# Reading a nanobody interface on ribosomal protein L29

The target is the 50S ribosomal protein L29 from Desulforamulus, part of the large ribosomal subunit. The site is a helical surface. Phe13, Leu17 and Phe20 give it a greasy centre, Met23 and Tyr24 extend it, and Arg9, Arg14, Arg16 and Arg27 make much of the surroundings positively charged. Gln46 and His49 lie at another edge.

Target sequence: MSLTSEELREAMFRTRLEVFELMYQLRITTDPLERKSIKIRIKTLQRLHYWQIRQLQHLEEQECPLNK

The binder is a nanobody, which meets its target mainly through three variable loops, CDR1 to CDR3. Residues are numbered sequentially along each chain, not by an antibody scheme.

Starting binder sequence: EVQLVESGGGLVQPGGSLRLSCAASGGTSSDYDIGWFRQAPGKEREFVAAIDVRDGITAYADSVKGRFTISADNSKNTAYLQMNSLKPEDTAVYYCAKFAGLGLQDWGQGTLVTVSS

Folding the sequences together gives this model.
């Protein structure tokens, strides 16, 4: 099967990890401008992750369309 | 709902080795991550290592690359952190965390690792 699916899974893992680290940083950050910047980055990555989930579903359907 | 049980912490001499375990119970998805994080006195929590339990994809902090190895046993929902060549600066409370999807995080209680010189 395609290395493209494997590459996407690695990118998705790194996206989840970055969001996790940013959420921790948000808990301990008090400066309002830094908090806003962190929140914007989190939202951007969450939207990317949603897109990645949908792309992976398409790739998996193509690779194993009869998968139960 | 998810419970994380950490084990394996303790006192070790510089250059020694220790293996931490993080057993996750509850949850049914194979698309989740387990990570190890640590917090030394007076410092912020820092990332150590993480693994995508389904696919075995790993990531390491630069400070531990080549010395620590994270692994997982999918049949037991357990991640392991093998720590070799330990240094006094590795002294910290080590926390495991489960993170699947975005936003929710489950943390263990932490296990103390002391590397005394």
């Amino acid at each position: 099967m395609s290395l493209t699916s494997e590459e996407l899974r690695e990118a998705m893992f790194r996206t989840r990890l970055e969001v996790f680290e940013l959420m921790y940083q948000l808990r301990i950050t008090t400066d309002p401008l830094e908090r806003k910047s962190i929140k914007i980055r989190i939202k951007t990555l969450q939207r990317l992750h949603y897109w990645q989930i949908r792309q992976l579903q398409h790739l998996e359907e193509q690779e194993c369309p009869l998968n139960k | 709902e998810v419970q994380l049980v950490e084990s394996g912490g303790g006192l070790v001499q510089p250059g020694g080795s220790l293996r931490l375990s993080c057993a996750a119970s509850g949850g049914t998805s194979s698309d989740y991550d387990i990570g190890w994080f640590r917090q030394a006195p007076g410092k912020e929590r820092e990332f150590v290592a993480a693994i995508d339990v389904r696919d075995g994809i790993t990531a390491y902090a630069d400070s531990v690359k080549g010395r620590f190895t994270i692994s997982a046993d999918n049949s037991k929902n357990t991640a392991y952190l093998q720590m070799n060549s330990l240094k006094p600066e590795d002294t910290a409370v080590y926390y495991c965390a489960k993170f699947a999807g975005l936003g929710l995080q489950d943390w263990g209680q932490g296990t103390l690792v002391t590397v005394s010189s």

Structures and binding changes alike are computed, from a model's judgement of predicted interfaces; nothing here is measured. Each design changes the parent sequence, meaning the best design so far. Try answering each question before reading on.

## Design 1: threonine in place of Phe99

Phe99, in the binder's CDR3, packs against target Leu17 and Phe20. Is it true that the mutation to threonine would leave binding to the target unaffected?

Prediction: No, binding would drop. The parent sequence stays as it was. Thr99 still touches target Phe20 but loses Leu17, and binder Phe47 and Ala50 also give up contacts. A likely reason is that threonine is too small and lacks an aromatic ring to cover this greasy patch.

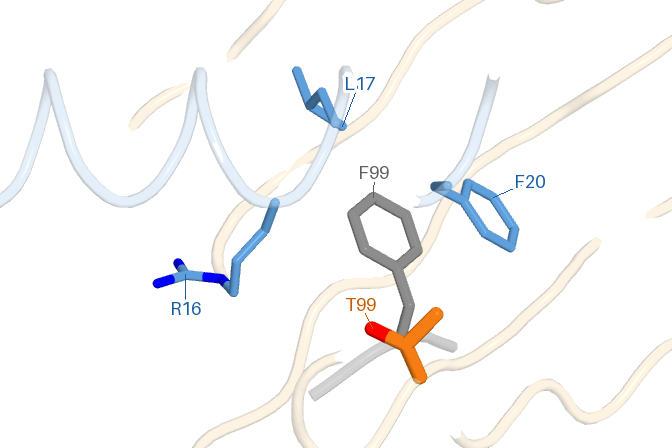
Threonine in place of binder Phe99, near target Arg16, Leu17 and Phe20; the old side chain is gray, the new one orange and the target's residues blue. Each close-up shows one of several predicted models, with close polar atoms joined by dashes; the text goes by what most predictions agree on, which may be fewer bonds.

## Design 2: glutamine in place of Phe99

The same Phe99, touching target Leu17 and Phe20, now becomes glutamine. Say whether this mutation hurts or helps the binder's binding to the target.

Prediction: Hurts. The parent sequence is kept. Gln99 stays against target Phe20, and its side chain hydrogen-bonds to the backbone of target Arg16 and Phe20. Those bonds apparently don't repay the loss of a greasy aromatic ring, though several neighbouring contacts shift too.

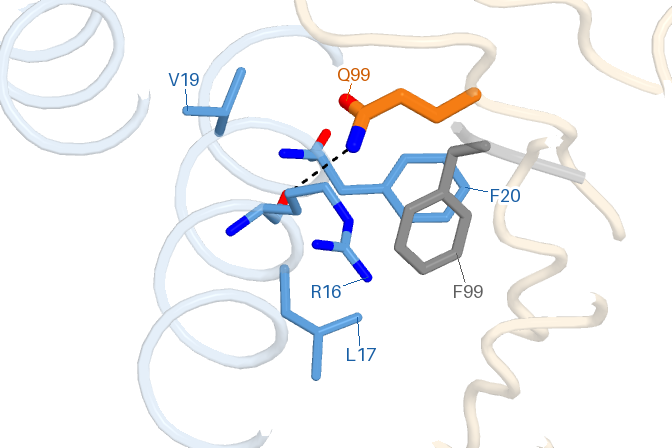
Glutamine in place of binder Phe99, with target Arg16, Leu17, Val19 and Phe20.

## Design 3: serine in place of Asp33

Asp33, in CDR1, packs on target Phe13 and forms a salt bridge with target Arg16. How does serine in its place look for binding?

Prediction: Poor; binding deteriorates, and the parent sequence is unchanged. The model gives no trustworthy placement for this design, so its new contacts can't be read. Serine is uncharged, so losing the attraction to Arg16 is a plausible cause.

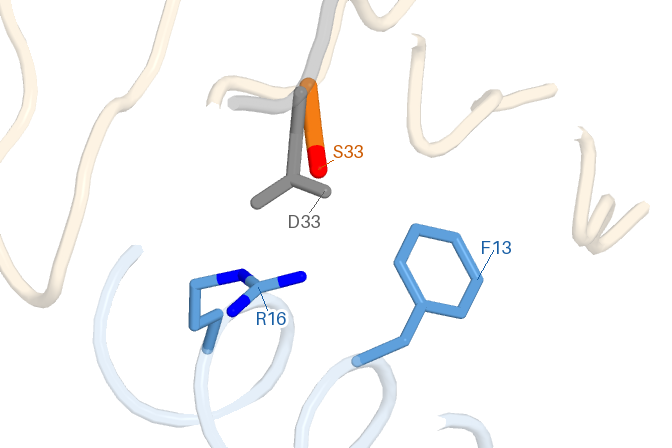
Serine in place of binder Asp33, with target Phe13 and Arg16.

## Design 4: glutamine in place of Asp55

Asp55, in CDR2, forms a salt bridge with target Arg9. I'm tempted to drop the glutamine mutation from the panel. Would that mean missing a better binder?

Prediction: No, it binds about the same, and the parent sequence stays. Gln55 still packs on target Arg9 and hydrogen-bonds to it. That polar contact may make up for the lost charge pairing.

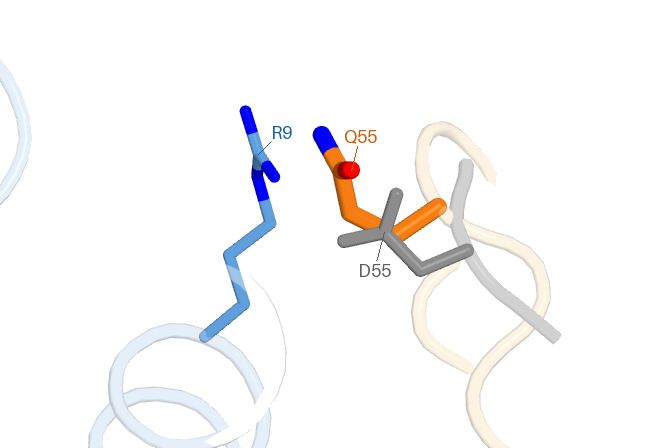
Glutamine in place of binder Asp55, beside target Arg9.

## Design 5: proline in place of Gly103

Gly103, in CDR3, makes only slight contact with target Met23. True or false: compared with the parent sequence, proline here changes binding to the target very little.

Prediction: False; binding deteriorates. The parent sequence stays. Pro103 has no lasting contact with the target. Elsewhere, binder Phe37, Phe99 and Leu104 gain contacts while Phe47 and Leu102 lose some, so the contacts alone don't explain the decline.

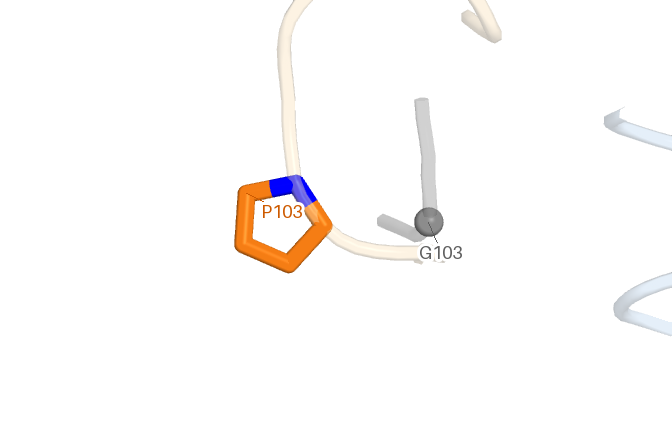
Proline in place of binder Gly103, with the old binder laid onto the new pose; no target residue is close enough to be drawn.

## Design 6: asparagine in place of Arg54

Arg54, in CDR2, sits near target Arg9, and both are positively charged. Is it true that the mutation to asparagine would leave binding to the target unaffected?

Prediction: Yes, essentially unaffected; the parent sequence carries on. Asn54 makes no lasting target contact. Removing the like charge brings no visible gain, which suggests that this side chain matters little here.

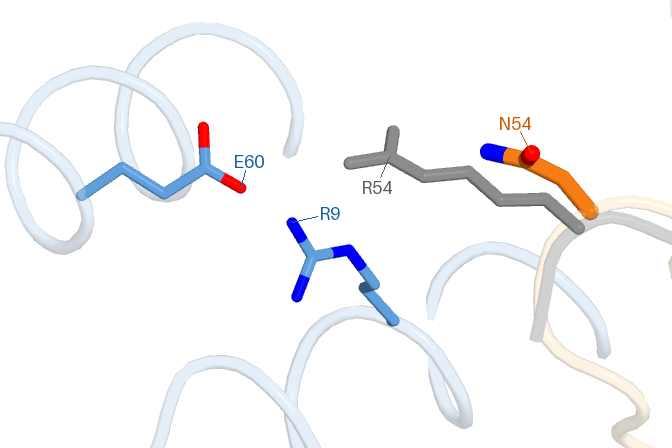
Asparagine in place of binder Arg54, with target Arg9 and Glu60.

## Design 7: glutamate in place of Asp33

Asp33 again packs on target Phe13 and pairs with target Arg16. Glutamate keeps the negative charge on a longer side chain. Say whether it hurts or helps the binder's binding to the target.

Prediction: Hurts, and by a large margin. The parent sequence is retained. Once more the model offers no reliable placement, so the new contacts are unknown. Charge alone seems insufficient; the extra length may not fit.

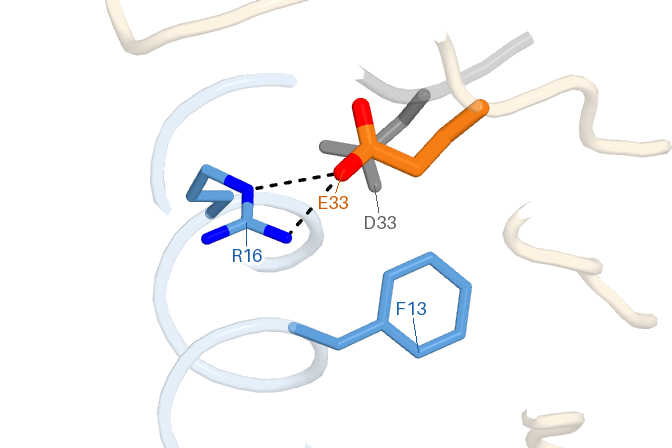
Glutamate in place of binder Asp33, with target Phe13 and Arg16.

## Design 8: glycine in place of Gln105

Gln105, in CDR3, packs on target Phe20 and its side chain hydrogen-bonds to that residue's backbone. How does glycine in its place look for binding?

Prediction: Promising: binding improves, and glycine 105 enters the parent sequence. Gly105 merely grazes target Phe20, so the lost contacts don't explain the gain. Perhaps the smaller residue simply suits this spot better.

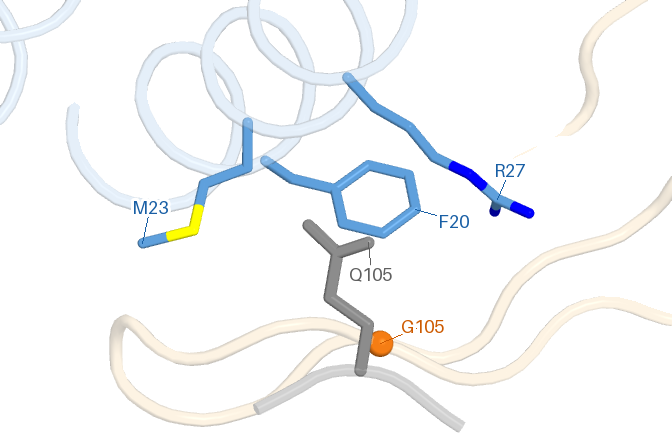
Glycine in place of binder Gln105, with target Phe20, Met23 and Arg27.

## Design 9: arginine in place of Asp55

The parent sequence now carries Gly105, and its Asp55 still pairs with target Arg9. I'm tempted to drop the arginine mutation from the panel. Would that mean missing a better binder?

Prediction: Yes, keep it; it binds better. Arginine 55 joins the parent sequence. It packs on target Arg9, yet lies near the like charges of Arg9 and Arg16. The contacts leave the improvement unexplained, since charge alone would argue against it.

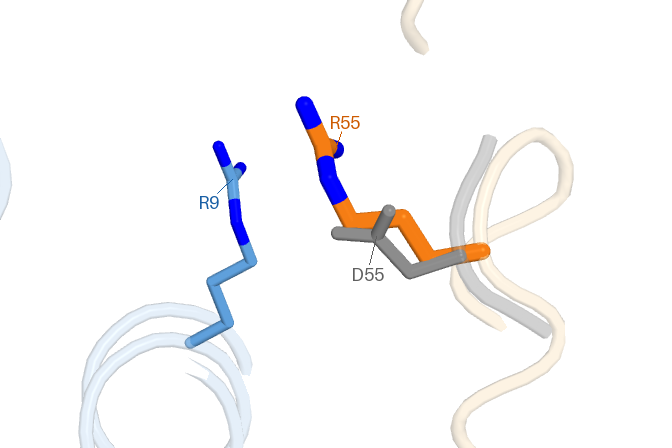
Arginine in place of binder Asp55, beside target Arg9.

## Design 10: threonine in place of Ala97

Ala97, in CDR3, packs on target Phe20. True or false: compared with the parent sequence, threonine here changes binding to the target very little.

Prediction: False; binding deteriorates, so the parent sequence keeps alanine. Thr97 still packs on target Phe20, and no contact change accounts for the loss. Threonine's greater size or polarity may be unwelcome beside that ring.

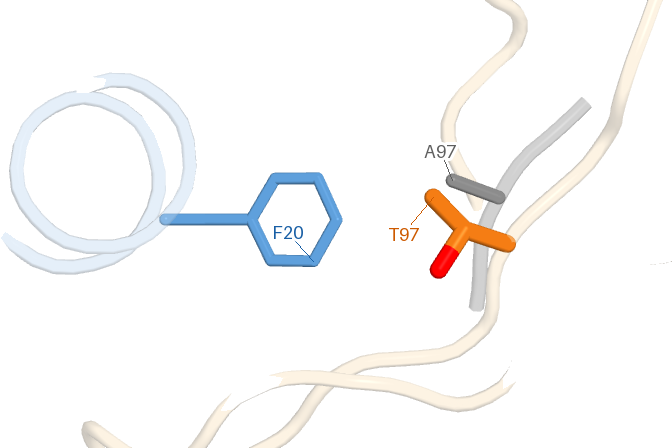
Threonine in place of binder Ala97, with target Phe20.

## Design 11: glutamate in place of Asp33, on the newer parent

Asp33 keeps its contacts with target Phe13 and Arg16, but the parent sequence now has Gly105 and Arg55. Is it true that the glutamate mutation would leave binding to the target unaffected on this background?

Prediction: No, binding would drop, and steeply. The parent sequence stays. The placement is again too uncertain to read contacts from. The repeated result fits the idea that the longer acid is poorly accommodated.

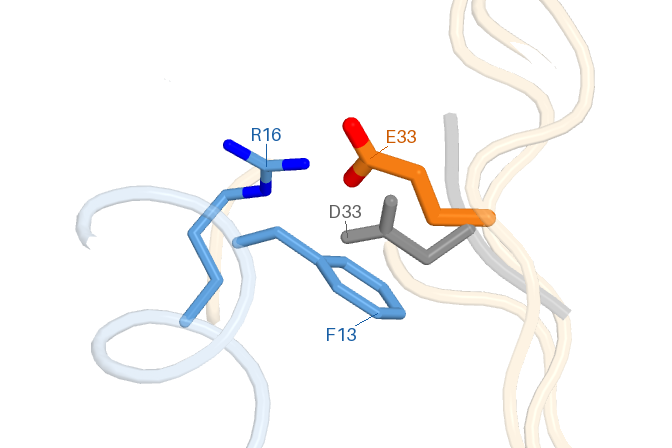
Glutamate in place of binder Asp33, laid onto the earlier design's pose, with target Phe13 and Arg16.

## Design 12: tryptophan in place of Phe99

In the current parent sequence, Phe99 touches target Arg16, Leu17 and Phe20. Say whether tryptophan in its place hurts or helps the binder's binding to the target.

Prediction: Helps. Tryptophan 99 enters the parent sequence. It packs on target Leu17 and Phe20, without the earlier Arg16 contact. Its larger aromatic surface probably suits these greasy residues, in keeping with the poorer showing of threonine and glutamine.

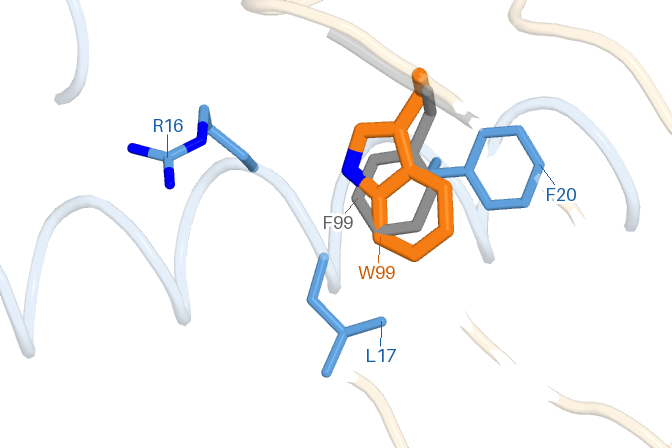
Tryptophan in place of binder Phe99, with target Arg16, Leu17 and Phe20.

## Design 13: serine in place of Asp52

Asp52, in CDR2, packs on target Phe13 and forms a salt bridge with target Arg16. How does serine in its place look for binding?

Prediction: Poor; binding deteriorates severely, and the parent sequence stands. Ser52 keeps Phe13 but loses Arg16. The whole pose also shifts, with binder Glu44 now pairing with target Arg27. Serine's smaller size may contribute, but the shift blurs the cause.

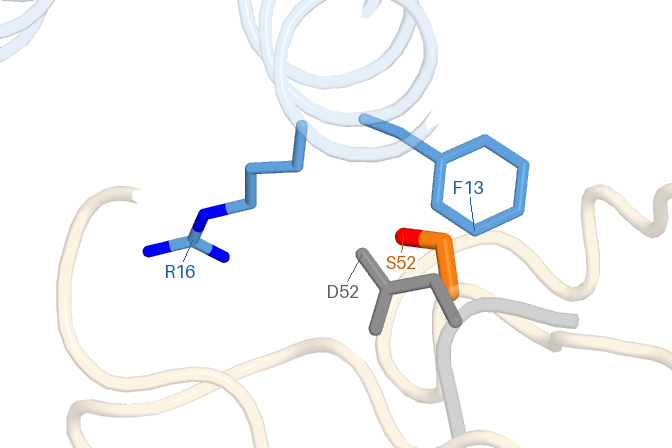
Serine in place of binder Asp52, with target Phe13 and Arg16.

## Design 14: leucine in place of Gly105

Gly105 only brushes target Phe20. I'm tempted to drop the leucine mutation from the panel. Would that mean missing a better binder?

Prediction: No, drop it; binding declines. The parent sequence keeps glycine. Leu105 makes no lasting contact, while neighbouring binder residues Phe37, Phe47, Leu104 and Trp107 trade contacts. A bulky side chain may be a poor fit here.

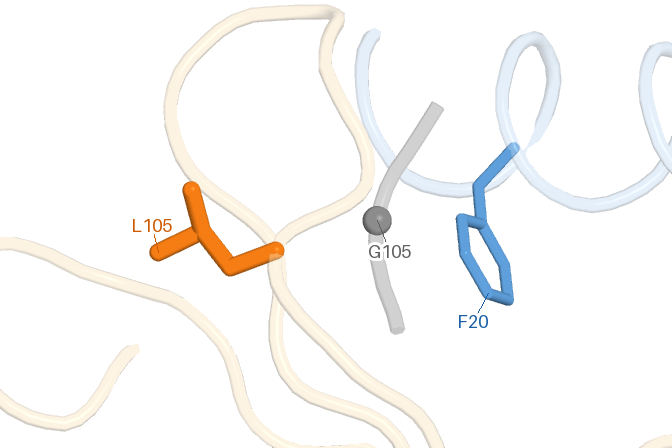
Leucine in place of binder Gly105, with target Phe20.

## Design 15: threonine in place of Ala59

Ala59, in CDR2, packs on target Phe13. True or false: compared with the parent sequence, threonine here changes binding to the target very little.

Prediction: True; the parent sequence is unchanged. Thr59 keeps Phe13 and adds a hydrogen bond to target Arg14. That extra polar contact evidently brings no clear predicted benefit.

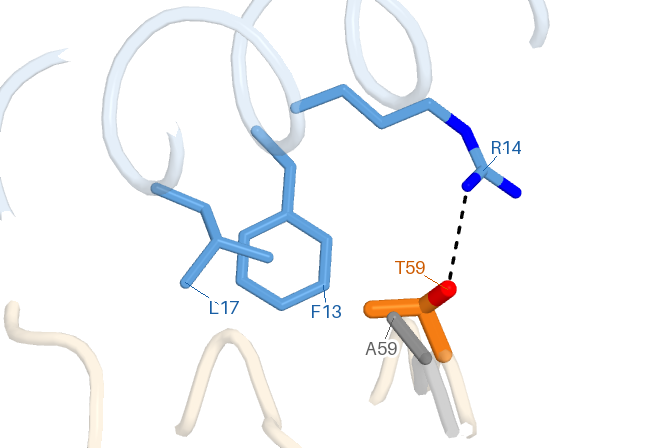
Threonine in place of binder Ala59, with target Phe13, Arg14 and Leu17.

## Design 16: tyrosine in place of Arg55

Arg55 packs on target Arg9, close to the like charges of Arg9 and Arg16. Is it true that the mutation to tyrosine would leave binding to the target unaffected?

Prediction: Yes, essentially unaffected, so the parent sequence keeps arginine. Tyr55 also packs on target Arg9. A positive charge therefore seems unnecessary at this position.

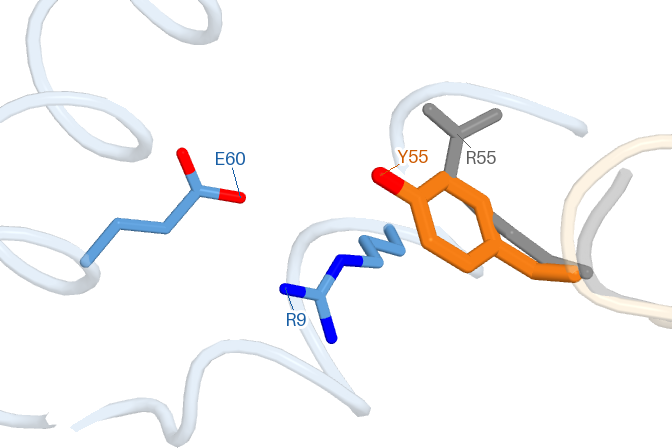
Tyrosine in place of binder Arg55, with target Arg9 and Glu60.

## Design 17: asparagine in place of Asp52

Asp52 packs on target Phe13 and pairs with target Arg16. Say whether asparagine in its place hurts or helps the binder's binding to the target.

Prediction: Neither; the parent sequence stays. Asn52 keeps Phe13 but gives up the salt bridge. Asparagine is close to aspartate in size, so size may matter more than charge here, which would also fit serine's poor result.

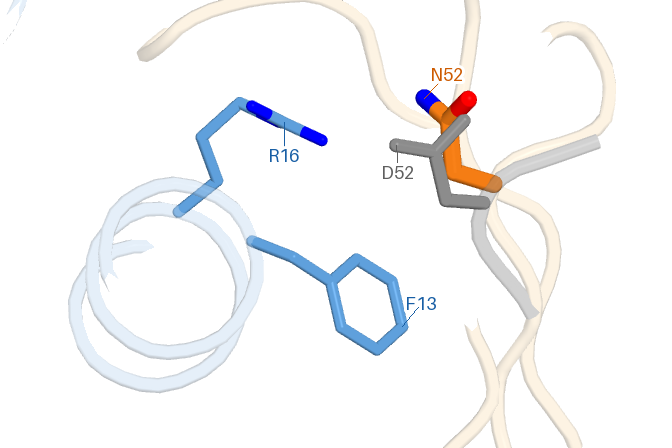
Asparagine in place of binder Asp52, with target Phe13 and Arg16.

## The best design, and what this target wants

The overall best design carries glycine 105, arginine 55 and tryptophan 99, and its predicted binding is far better than the starting binder's.

Final binder sequence: EVQLVESGGGLVQPGGSLRLSCAASGGTSSDYDIGWFRQAPGKEREFVAAIDVRRGITAYADSVKGRFTISADNSKNTAYLQMNSLKPEDTAVYYCAKWAGLGLGDWGQGTLVTVSS

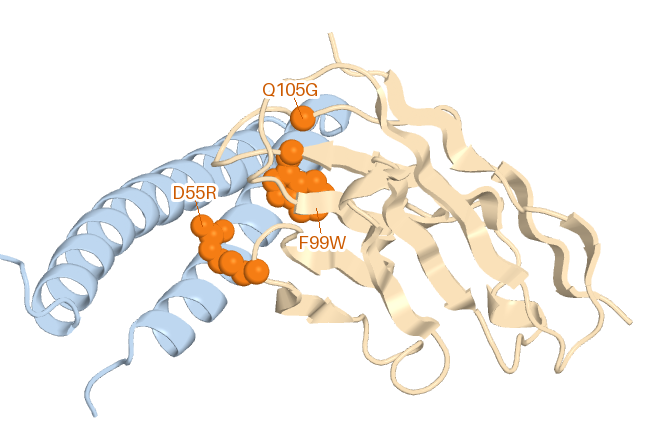
The whole final complex, target pale blue and binder pale orange, with the side chains that differ from the start as orange spheres.

The predictions favor a large aromatic residue at binder position 99, against target Leu17 and Phe20: tryptophan over phenylalanine, and either over threonine or glutamine. At position 33, keep aspartate, facing target Phe13 and Arg16; neither a shorter uncharged residue nor a longer acid replaces it. Position 52 tolerates aspartate or asparagine against Phe13, but not serine.

In CDR3, glycine is favored at 105 over glutamine and leucine, glycine at 103 over proline, and alanine at 97 over threonine. Position 55 is more forgiving: arginine and tyrosine look equivalent against target Arg9, and arginine beats aspartate for reasons the contacts don't reveal. Positions 54 and 59 accept the changes tried without clear gain.

Avoid shrinking the aromatic contact at 99, lengthening the acid at 33 or adding bulk at 105. And don't judge a mutation by its new hydrogen bonds alone: glutamine at 99 gains them and still looks worse.